# Side-chain swaps in a minibinder against mevalonate kinase

The target is mevalonate kinase from the Bacteroidota/Chlorobiota group.

Target sequence: MITEKGPVFNSKILLFGEYSLMKGSMALCIPYAKFTGQLLIDNSSEGRSKHPSVVYLSEYLDFLEKNNFDQIINTQEFRLDIERGLYFNLNIPISYGLGSSGAIVAAIYNSYFLQESSNTLSELKTIFSRMESYYHGKSSGLDPLVSYLNKAVLLAENNKLKTIELSKESNKNDISIFLIDTKTIGETQPLVNWFLEKYKMESYSSAIQNQLVPINNNCINNLLSGNDDELFSNIKSLSEFTFDYFNQMIPKSVEKIWKSGLETGNYYLKLCGSGGGGMMLGFTNDIENTLHKLRNYEIHFLER

Starting binder: QSVEQRVRYLNFLFPALGDYPSVEAETEEVRREFEALVAANPPEAEMIRRLKEIKREIWALFDLGEERQAGKQQQ

Predicted complex (target, then binder):
Amino acid sequence: MITEKGPVFNSKILLFGEYSLMKGSMALCIPYAKFTGQLLIDNSSEGRSKHPSVVYLSEYLDFLEKNNFDQIINTQEFRLDIERGLYFNLNIPISYGLGSSGAIVAAIYNSYFLQESSNTLSELKTIFSRMESYYHGKSSGLDPLVSYLNKAVLLAENNKLKTIELSKESNKNDISIFLIDTKTIGETQPLVNWFLEKYKMESYSSAIQNQLVPINNNCINNLLSGNDDELFSNIKSLSEFTFDYFNQMIPKSVEKIWKSGLETGNYYLKLCGSGGGGMMLGFTNDIENTLHKLRNYEIHFLER
Amino acid sequence: QSVEQRVRYLNFLFPALGDYPSVEAETEEVRREFEALVAANPPEAEMIRRLKEIKREIWALFDLGEERQAGKQQQ
Repeated sequence: MITEKGPVFNSKILLFGEYSLMKGSMALCIPYAKFTGQLLIDNSSEGRSKHPSVVYLSEYLDFLEKNNFDQIINTQEFRLDIERGLYFNLNIPISYGLGSSGAIVAAIYNSYFLQESSNTLSELKTIFSRMESYYHGKSSGLDPLVSYLNKAVLLAENNKLKTIELSKESNKNDISIFLIDTKTIGETQPLVNWFLEKYKMESYSSAIQNQLVPINNNCINNLLSGNDDELFSNIKSLSEFTFDYFNQMIPKSVEKIWKSGLETGNYYLKLCGSGGGGMMLGFTNDIENTLHKLRNYEIHFLER
Repeated sequence: QSVEQRVRYLNFLFPALGDYPSVEAETEEVRREFEALVAANPPEAEMIRRLKEIKREIWALFDLGEERQAGKQQQ
């Protein structure tokens, strides 16, 4: 017998802010309903012993207890549910930049958080950052926040958070957004370490601050204001910067099509998170030509 | 929300401020205020009011810590 232990949580897409967020840029993160996760309890004797998540949920519970989360999380109920066959049922590809750990964190918080008072967005982000640190060490908390709220979240200048509505009627853009599945897995920590080491060089940090951060912020502002021409021009600049300054993050399998997009202007690719594998983002104003040029790749267009 | 639940929440938040060493001195000041409040153990209504004030002070320190770290990254 399988029962639900809470609602379905969506995966996320970081549309803008990869790496630049670590250095003071804005960020825009949206929910992505194609991939989901949900806490379930399989109370059959076979289900309780065989689901792979039983082991890692037990390890996560140990993390929570060791890090003072028993103060705000009902770890006793969590432990009992694990013994009853609690597992996280997901189809979110792990290590794909889609926030599988954020969905797990959102689900555990939703089901076991003891406090009744509503937290502000900033407070939730802080709690989620610490809950997600088990998976990533240092976390912004943005992924679980988006999954928990099921709303687009904007990290504005001055580090202020707000939810936004990306309405089709009010923001009709001629630009289509898609994901490319690279069919490879990247390792986040080595790439982040590479970036942080490069950032120690003045020429690199100056490029991040004087080029990447403004370009990233312009993309966000263009998207939100519906300025399609400026958006596409700034996305080109972002894609060029990424090709030149984040070469370690671009998998070889997409290197040629990345360069082809820059040369033709039919579409522009960008990272979808830390890079190195998983999903890449793409932007196009010419769907037919893009589908032809990318016909050998698995592509998923985002709904508007 | 009970006094006990509010105290437990603050017991979670204080170690979490360890992520922001730039506000360590301010954090210790608020921690001493919290410890003095618990030791004084005033009537429930006053305890809850004071715990809410301390919670607001702690969250202001999270904001200050973020601002100070953002300023360093712009160097």

All structures and outcomes here are computed predictions, untested by experiment.

## Q1N + R8F + E66R + Q73F

In the starting binder, Gln1 hydrogen-bonds to target Gln115, while Arg8 in helix 1 lies against target Gln71 and bonds to the backbone of Asp70 and Gln71. Binder Glu66 and Gln73 only graze the target.

In this binder, the swaps sharply reduce predicted binding. The model cannot place the variant reliably. A phenylalanine side chain cannot make arginine's hydrogen bonds, which may matter, but the swaps' effects cannot be separated.

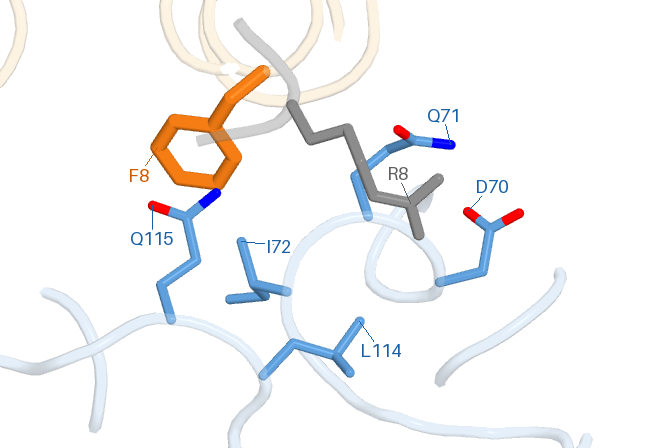
R8F near target Asp70, Gln71 and Gln115, with the old side chain in gray, the new one in orange and target residues in blue. Dashes in these pictures mark polar contacts in a single prediction; only those that persist from model to model count as bonds in the text.

## K55I

Binder Lys55, in helix 3, brushes target Asn119 and Glu123.

This variant brings a gain in predicted affinity and becomes the best design so far. Ile55 makes no lasting contact with the target, so the contacts do not explain the gain.

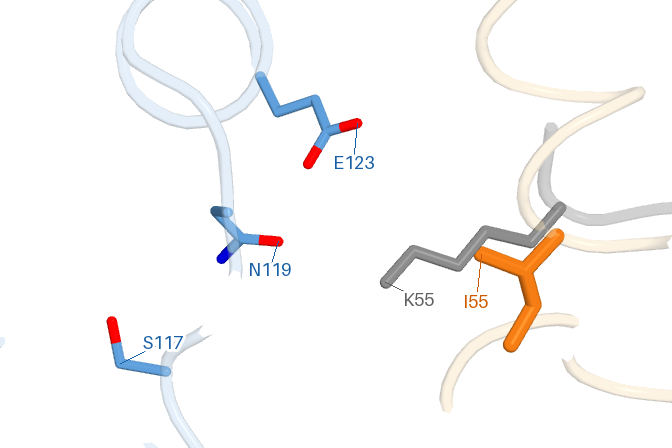
K55I with target Ser117, Asn119 and Glu123.

## W59R

Binder Trp59, in helix 3, rests its broad ring against target Glu123, Thr126 and Ile127.

Relative to the best design so far, W59R is predicted to bind much worse and is dropped. No dependable docking emerges. In this sequence context, a flexible, charged chain apparently cannot replace the ring's packing.

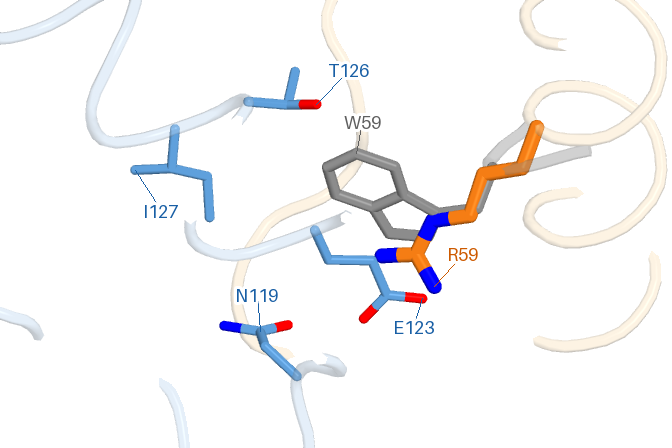
W59R laid onto the earlier design's pose, beside target Glu123, Thr126 and Ile127.

## R6H + W59K

Binder Arg6 has no consistent target contact, and Trp59 covers target Glu123, Thr126 and Ile127.

The variant is expected to bind more weakly than the best design so far and is not kept. His6 stays clear of the target. Lys59 forms a salt bridge with target Glu123, touches Thr120 and bonds to the Ser118 backbone, but leaves Thr126 and Ile127. These polar gains may not repay the lost packing here, although R6H could also contribute.

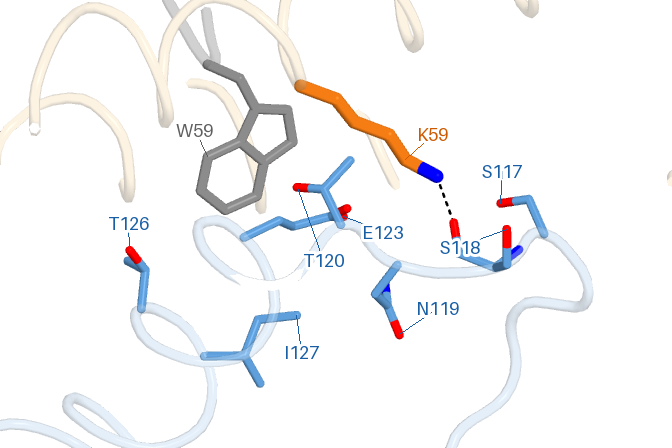
W59K among target Ser118, Thr120, Glu123, Thr126 and Ile127.

## F62L + Q73F

Binder Phe62, in helix 3, sits against target Thr126. Gln73, in the binder's tail, skims target Met22 and Tyr199.

The computed verdict is strongly detrimental, and the pair is discarded. Leu62 holds no contact, and Phe73 only grazes target Met22. Leucine may be too short to reach the surface that the ring covers, though neither swap is tested alone.

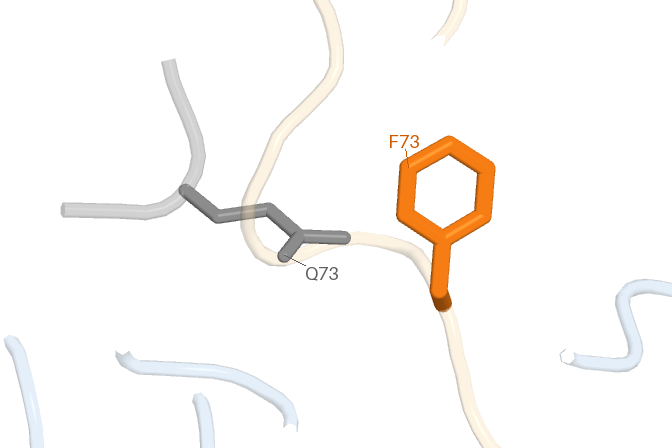
Q73F with the old binder laid onto the new pose and no target residue near enough to draw.

## Y9E + P15G

In helix 1, binder Tyr9 lies against target Ile72 and Gln115 and hydrogen-bonds to Asn119. Binder Pro15 rests on target Asn68.

These swaps greatly reduce predicted binding and are left behind. Glu9 makes only glancing contact with target Ile72 and Gln115, and Gly15 has no stable partner. A carboxylate is a poor cover for isoleucine, and glycine offers no side chain, so lost packing at either position is a plausible cause.

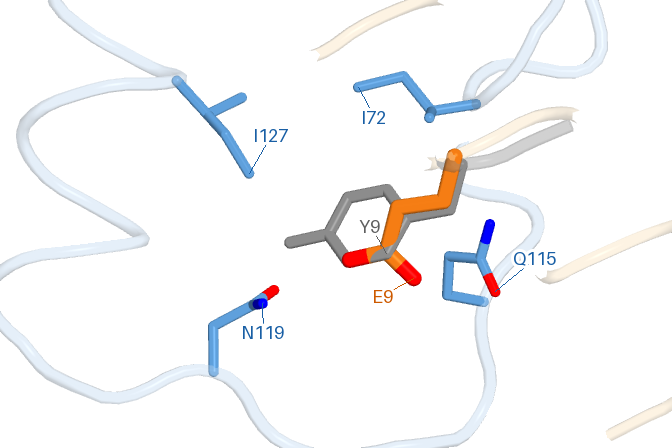
Y9E with target Ile72, Gln115, Asn119 and Ile127.

## R8Y + Y9I + D19L + D63S

Binder Arg8 leans on target Gln71, and Tyr9 meets target Ile72, Gln115 and Asn119. Binder Asp19 forms a salt bridge with target Arg130, while Asp63 brushes target Ser122.

The result is a large loss of predicted affinity, so the best design so far stands. The variant has no trustworthy placement. Removing both an aromatic ring and a charge pair from helix 1 could account for this, but no single swap can be blamed.

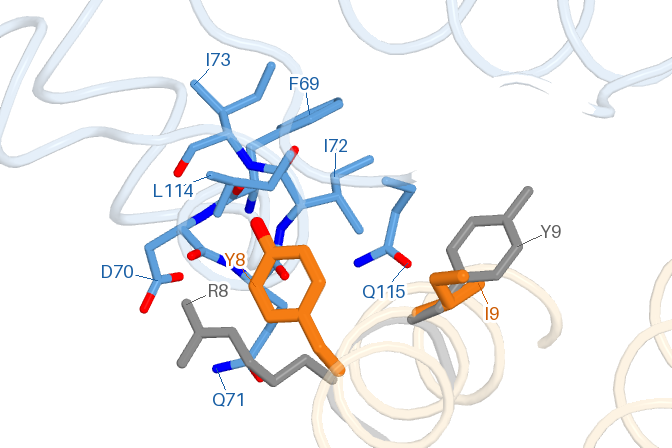
R8Y + Y9I laid onto the earlier design's pose, near target Gln71, Ile72 and Gln115.

## R8L + F12H + D63V + E66N

Binder Arg8 contacts target Gln71, and Phe12 nestles against target Asn68, Phe69 and Ile72. Binder Asp63 skims target Ser122, and Glu66 has no regular partner.

Compared with the best design so far, this variant probably binds far worse and is set aside. Its position on the target is uncertain. Histidine is more polar than phenylalanine and may suit the hydrophobic patch poorly, though the accompanying swaps cloud that reading.

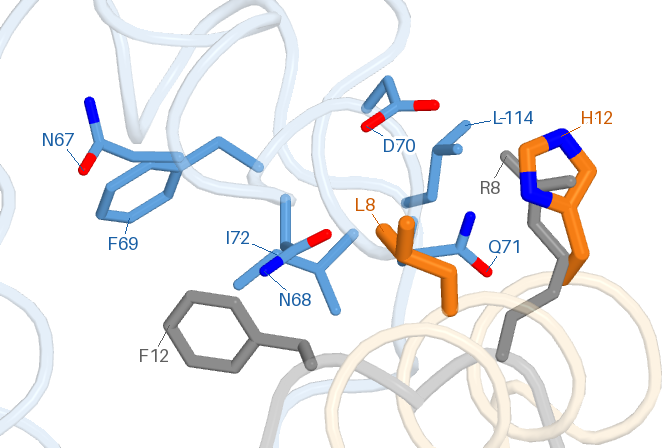
F12H + R8L laid onto the earlier design's pose, near target Asn68, Phe69, Gln71 and Ile72.

## G18E + W59R + E66Q + Q73N

Binder Gly18 and Glu66 make no persistent contacts. Binder Trp59 lies over target Glu123, Thr126 and Ile127, and Gln73 grazes target Met22 and Tyr199.

The variant is predicted to bind more strongly and becomes the best design so far, with all its swaps carried forward. The pose shifts. Arg59 forms a salt bridge with target Glu123 and lies along Ser118 and Thr120. Gln66 hydrogen-bonds to target Lys125 and Asn159, while binder Tyr9 now reaches target Phe113 and Glu123. Binder Glu18 and Asn73 add little direct contact.

W59R alone scores very poorly, so its effect depends on its companions. Perhaps the new bonds at position 66 support a pose that accommodates arginine.

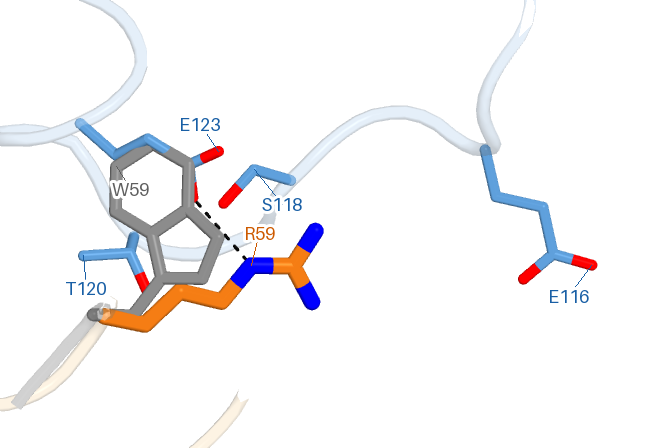
W59R with the old binder laid onto the new pose, beside target Ser118, Thr120 and Glu123.

## R6N + Q66S + A70N + Q74N

Binder Arg6 brushes target Gln115, and Gln66 bonds to target Lys125 and Asn159. Binder Ala70 sits against target Asn158 and Asn159, while Gln74 has no fixed partner.

The prediction is strongly unfavorable, and the swaps are not retained. Asn6 bonds to target Gln115, Asn70 bonds to the target's Glu157 backbone, and Asn74 makes only light contacts. Ser66 keeps its hydrogen bonds with target Asn159 but loses Lys125, presumably because it is shorter. Binder Gln5 also loses its bond to target Gln115. These losses may outweigh the new bonds.

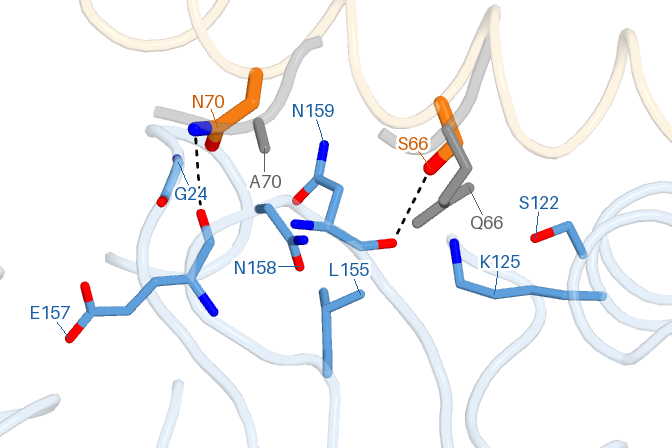
Q66S + A70N near target Lys125, Glu157, Asn158 and Asn159.

## R8N + Y9L + D19Y + N73L

Binder Arg8 bonds to the target's Asp70 backbone and touches Gln71. Binder Tyr9 meets target Ile72, Phe113, Gln115 and Glu123. Binder Asp19 pairs with target Arg130, and Asn73 skims target Gln209.

Together, the swaps cut predicted binding heavily and are dropped. Asn8 retains only target Gln71, Leu9 retains only Gln115, and Tyr19 gives up the salt bridge. Leu73 gains contact with target Met22, which probably cannot offset the weakened grip of helix 1.

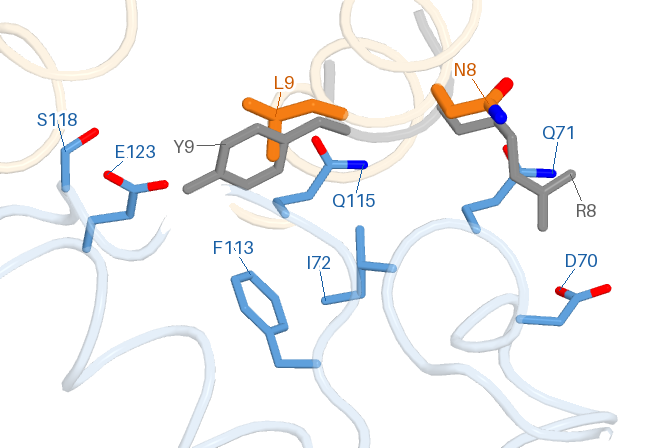
Y9L + R8N near target Asp70, Gln71, Ile72, Phe113, Gln115 and Glu123.

## A16E

Binder Ala16, in helix 1, fits against target Arg130.

Predicted affinity falls steeply, and alanine stays. Glu16 does form a salt bridge with target Arg130, but binder Asp19 loses its own, and the binder's Pro15 backbone loses its bond to the same arginine. Binder Arg8 also releases the target's Asp70 backbone. The larger, charged side chain seems to compete for Arg130 and disturb an existing network.

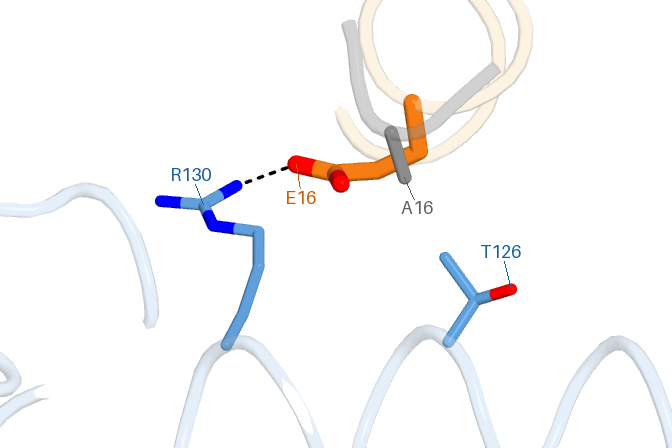
A16E beside target Thr126 and Arg130.

## F62D + A70M

Binder Phe62 spreads across target Ser122, Glu123 and Thr126, and Ala70 touches target Asn158 and Asn159.

Against the best design so far, this pair is predicted to bind far worse and is discarded. The model finds no convincing arrangement. Aspartate removes the ring and puts negative charge near target Glu123, a plausible penalty, although methionine might also crowd position 70.

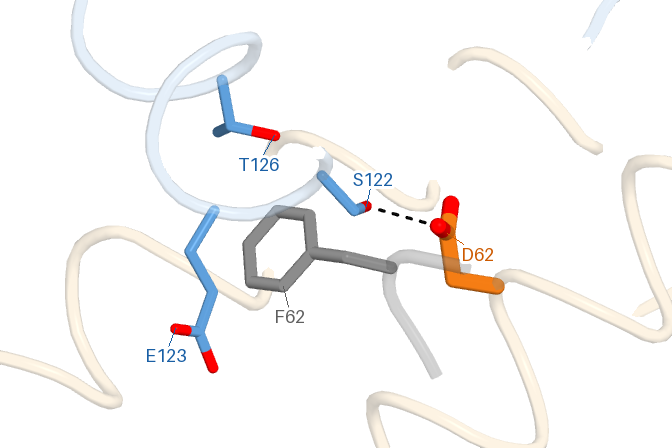
F62D with target Ser122, Glu123 and Thr126.

## Q1K + L13Q

Binder Gln1 touches and hydrogen-bonds to target Gln115. Binder Leu13, in helix 1, lies against target Glu123.

The variant is expected to show much weaker binding and is not adopted. Lys1 loses hold of the target. Gln13 bonds to target Glu123 and reaches Ile127, but binder Tyr9 slips off target Ile72, and binder Glu67 leaves target Lys160. New hydrogen bonds, including some from binder Arg59, apparently fail to compensate for the lost contacts.

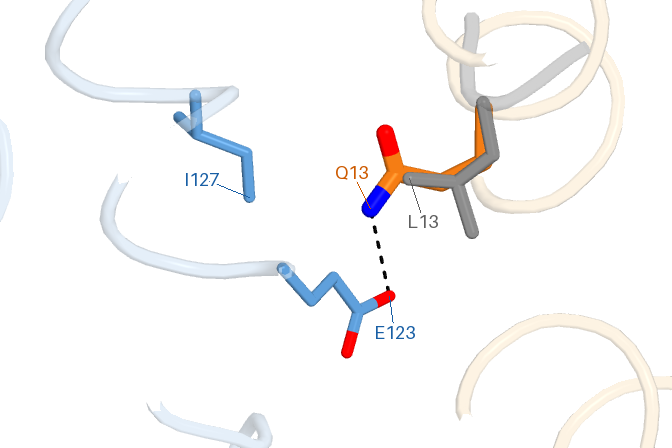
L13Q beside target Glu123 and Ile127.

## Q74E + Q75F

Gln74 and Gln75 end the binder's tail, and neither engages the target consistently.

The computed verdict is beneficial, and both swaps are kept. Glu74 settles against target Lys138 and Ser139. Phe75 tucks among target Leu14, Glu18, Tyr19, Leu21, Met22, Val192, Gly273 and Ser274, and its backbone bonds to Ser140. Binder Asn73 also gains a hold on target Leu21. A ring in this largely hydrophobic pocket and an acid near lysine both make chemical sense, so the credit belongs to the pair.

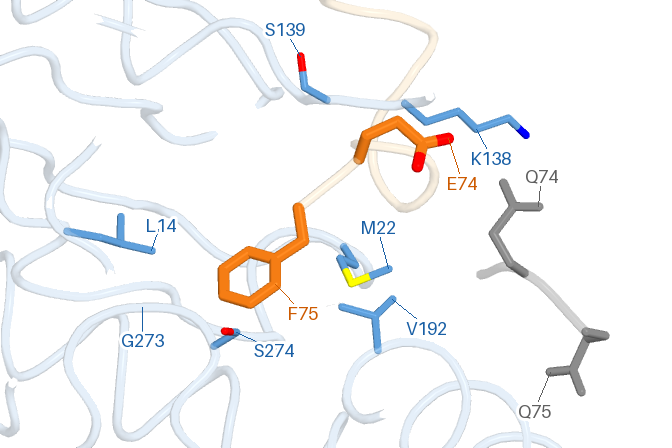
Q75F + Q74E with the old binder laid onto the new pose, near target Leu14, Met22, Lys138, Ser139 and Val192.

## The overall best design

The best design carries G18E + K55I + W59R + E66Q + Q73N + Q74E + Q75F. It is predicted to bind far better than the starting binder, with a confidently modelled interface.

Final binder: QSVEQRVRYLNFLFPALEDYPSVEAETEEVRREFEALVAANPPEAEMIRRLKEIIREIRALFDLGQERQAGKNEF

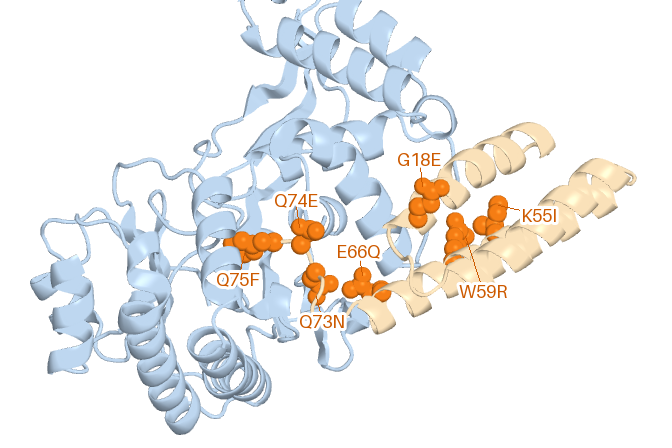
The final complex, with the target in pale blue, the binder in pale orange and side chains that differ from the start as orange spheres.

## What this target wants from a binder

On binder helix 1, the predictions favor aromatic Tyr9 and Phe12 over the target patch around Phe69, Ile72 and Phe113, with Arg8 reaching the target's Asp70 backbone. At target Arg130, they favor a small binder residue at position 16 and an acidic one at 19.

On helix 3, they favor an aromatic ring at 62 against target Thr126 and a long, polar glutamine at 66 reaching target Lys125 and Asn159. Arginine at 59 pairs with target Glu123, but is favored over tryptophan only alongside its companion swaps. Isoleucine is preferred to lysine at 55, for reasons the contacts leave open. In the tail, the predictions favor Glu74 near target Lys138 together with Phe75 in the pocket around target Leu14, Met22 and Val192.

They disfavor glutamate at binder position 16 and W59R on its own. Variants that replace binder Arg8, Tyr9, Phe12, Asp19 or Phe62 all fare poorly, though that evidence comes from combined swaps. Throughout, the predictions discourage adding a polar bond at the cost of established contacts.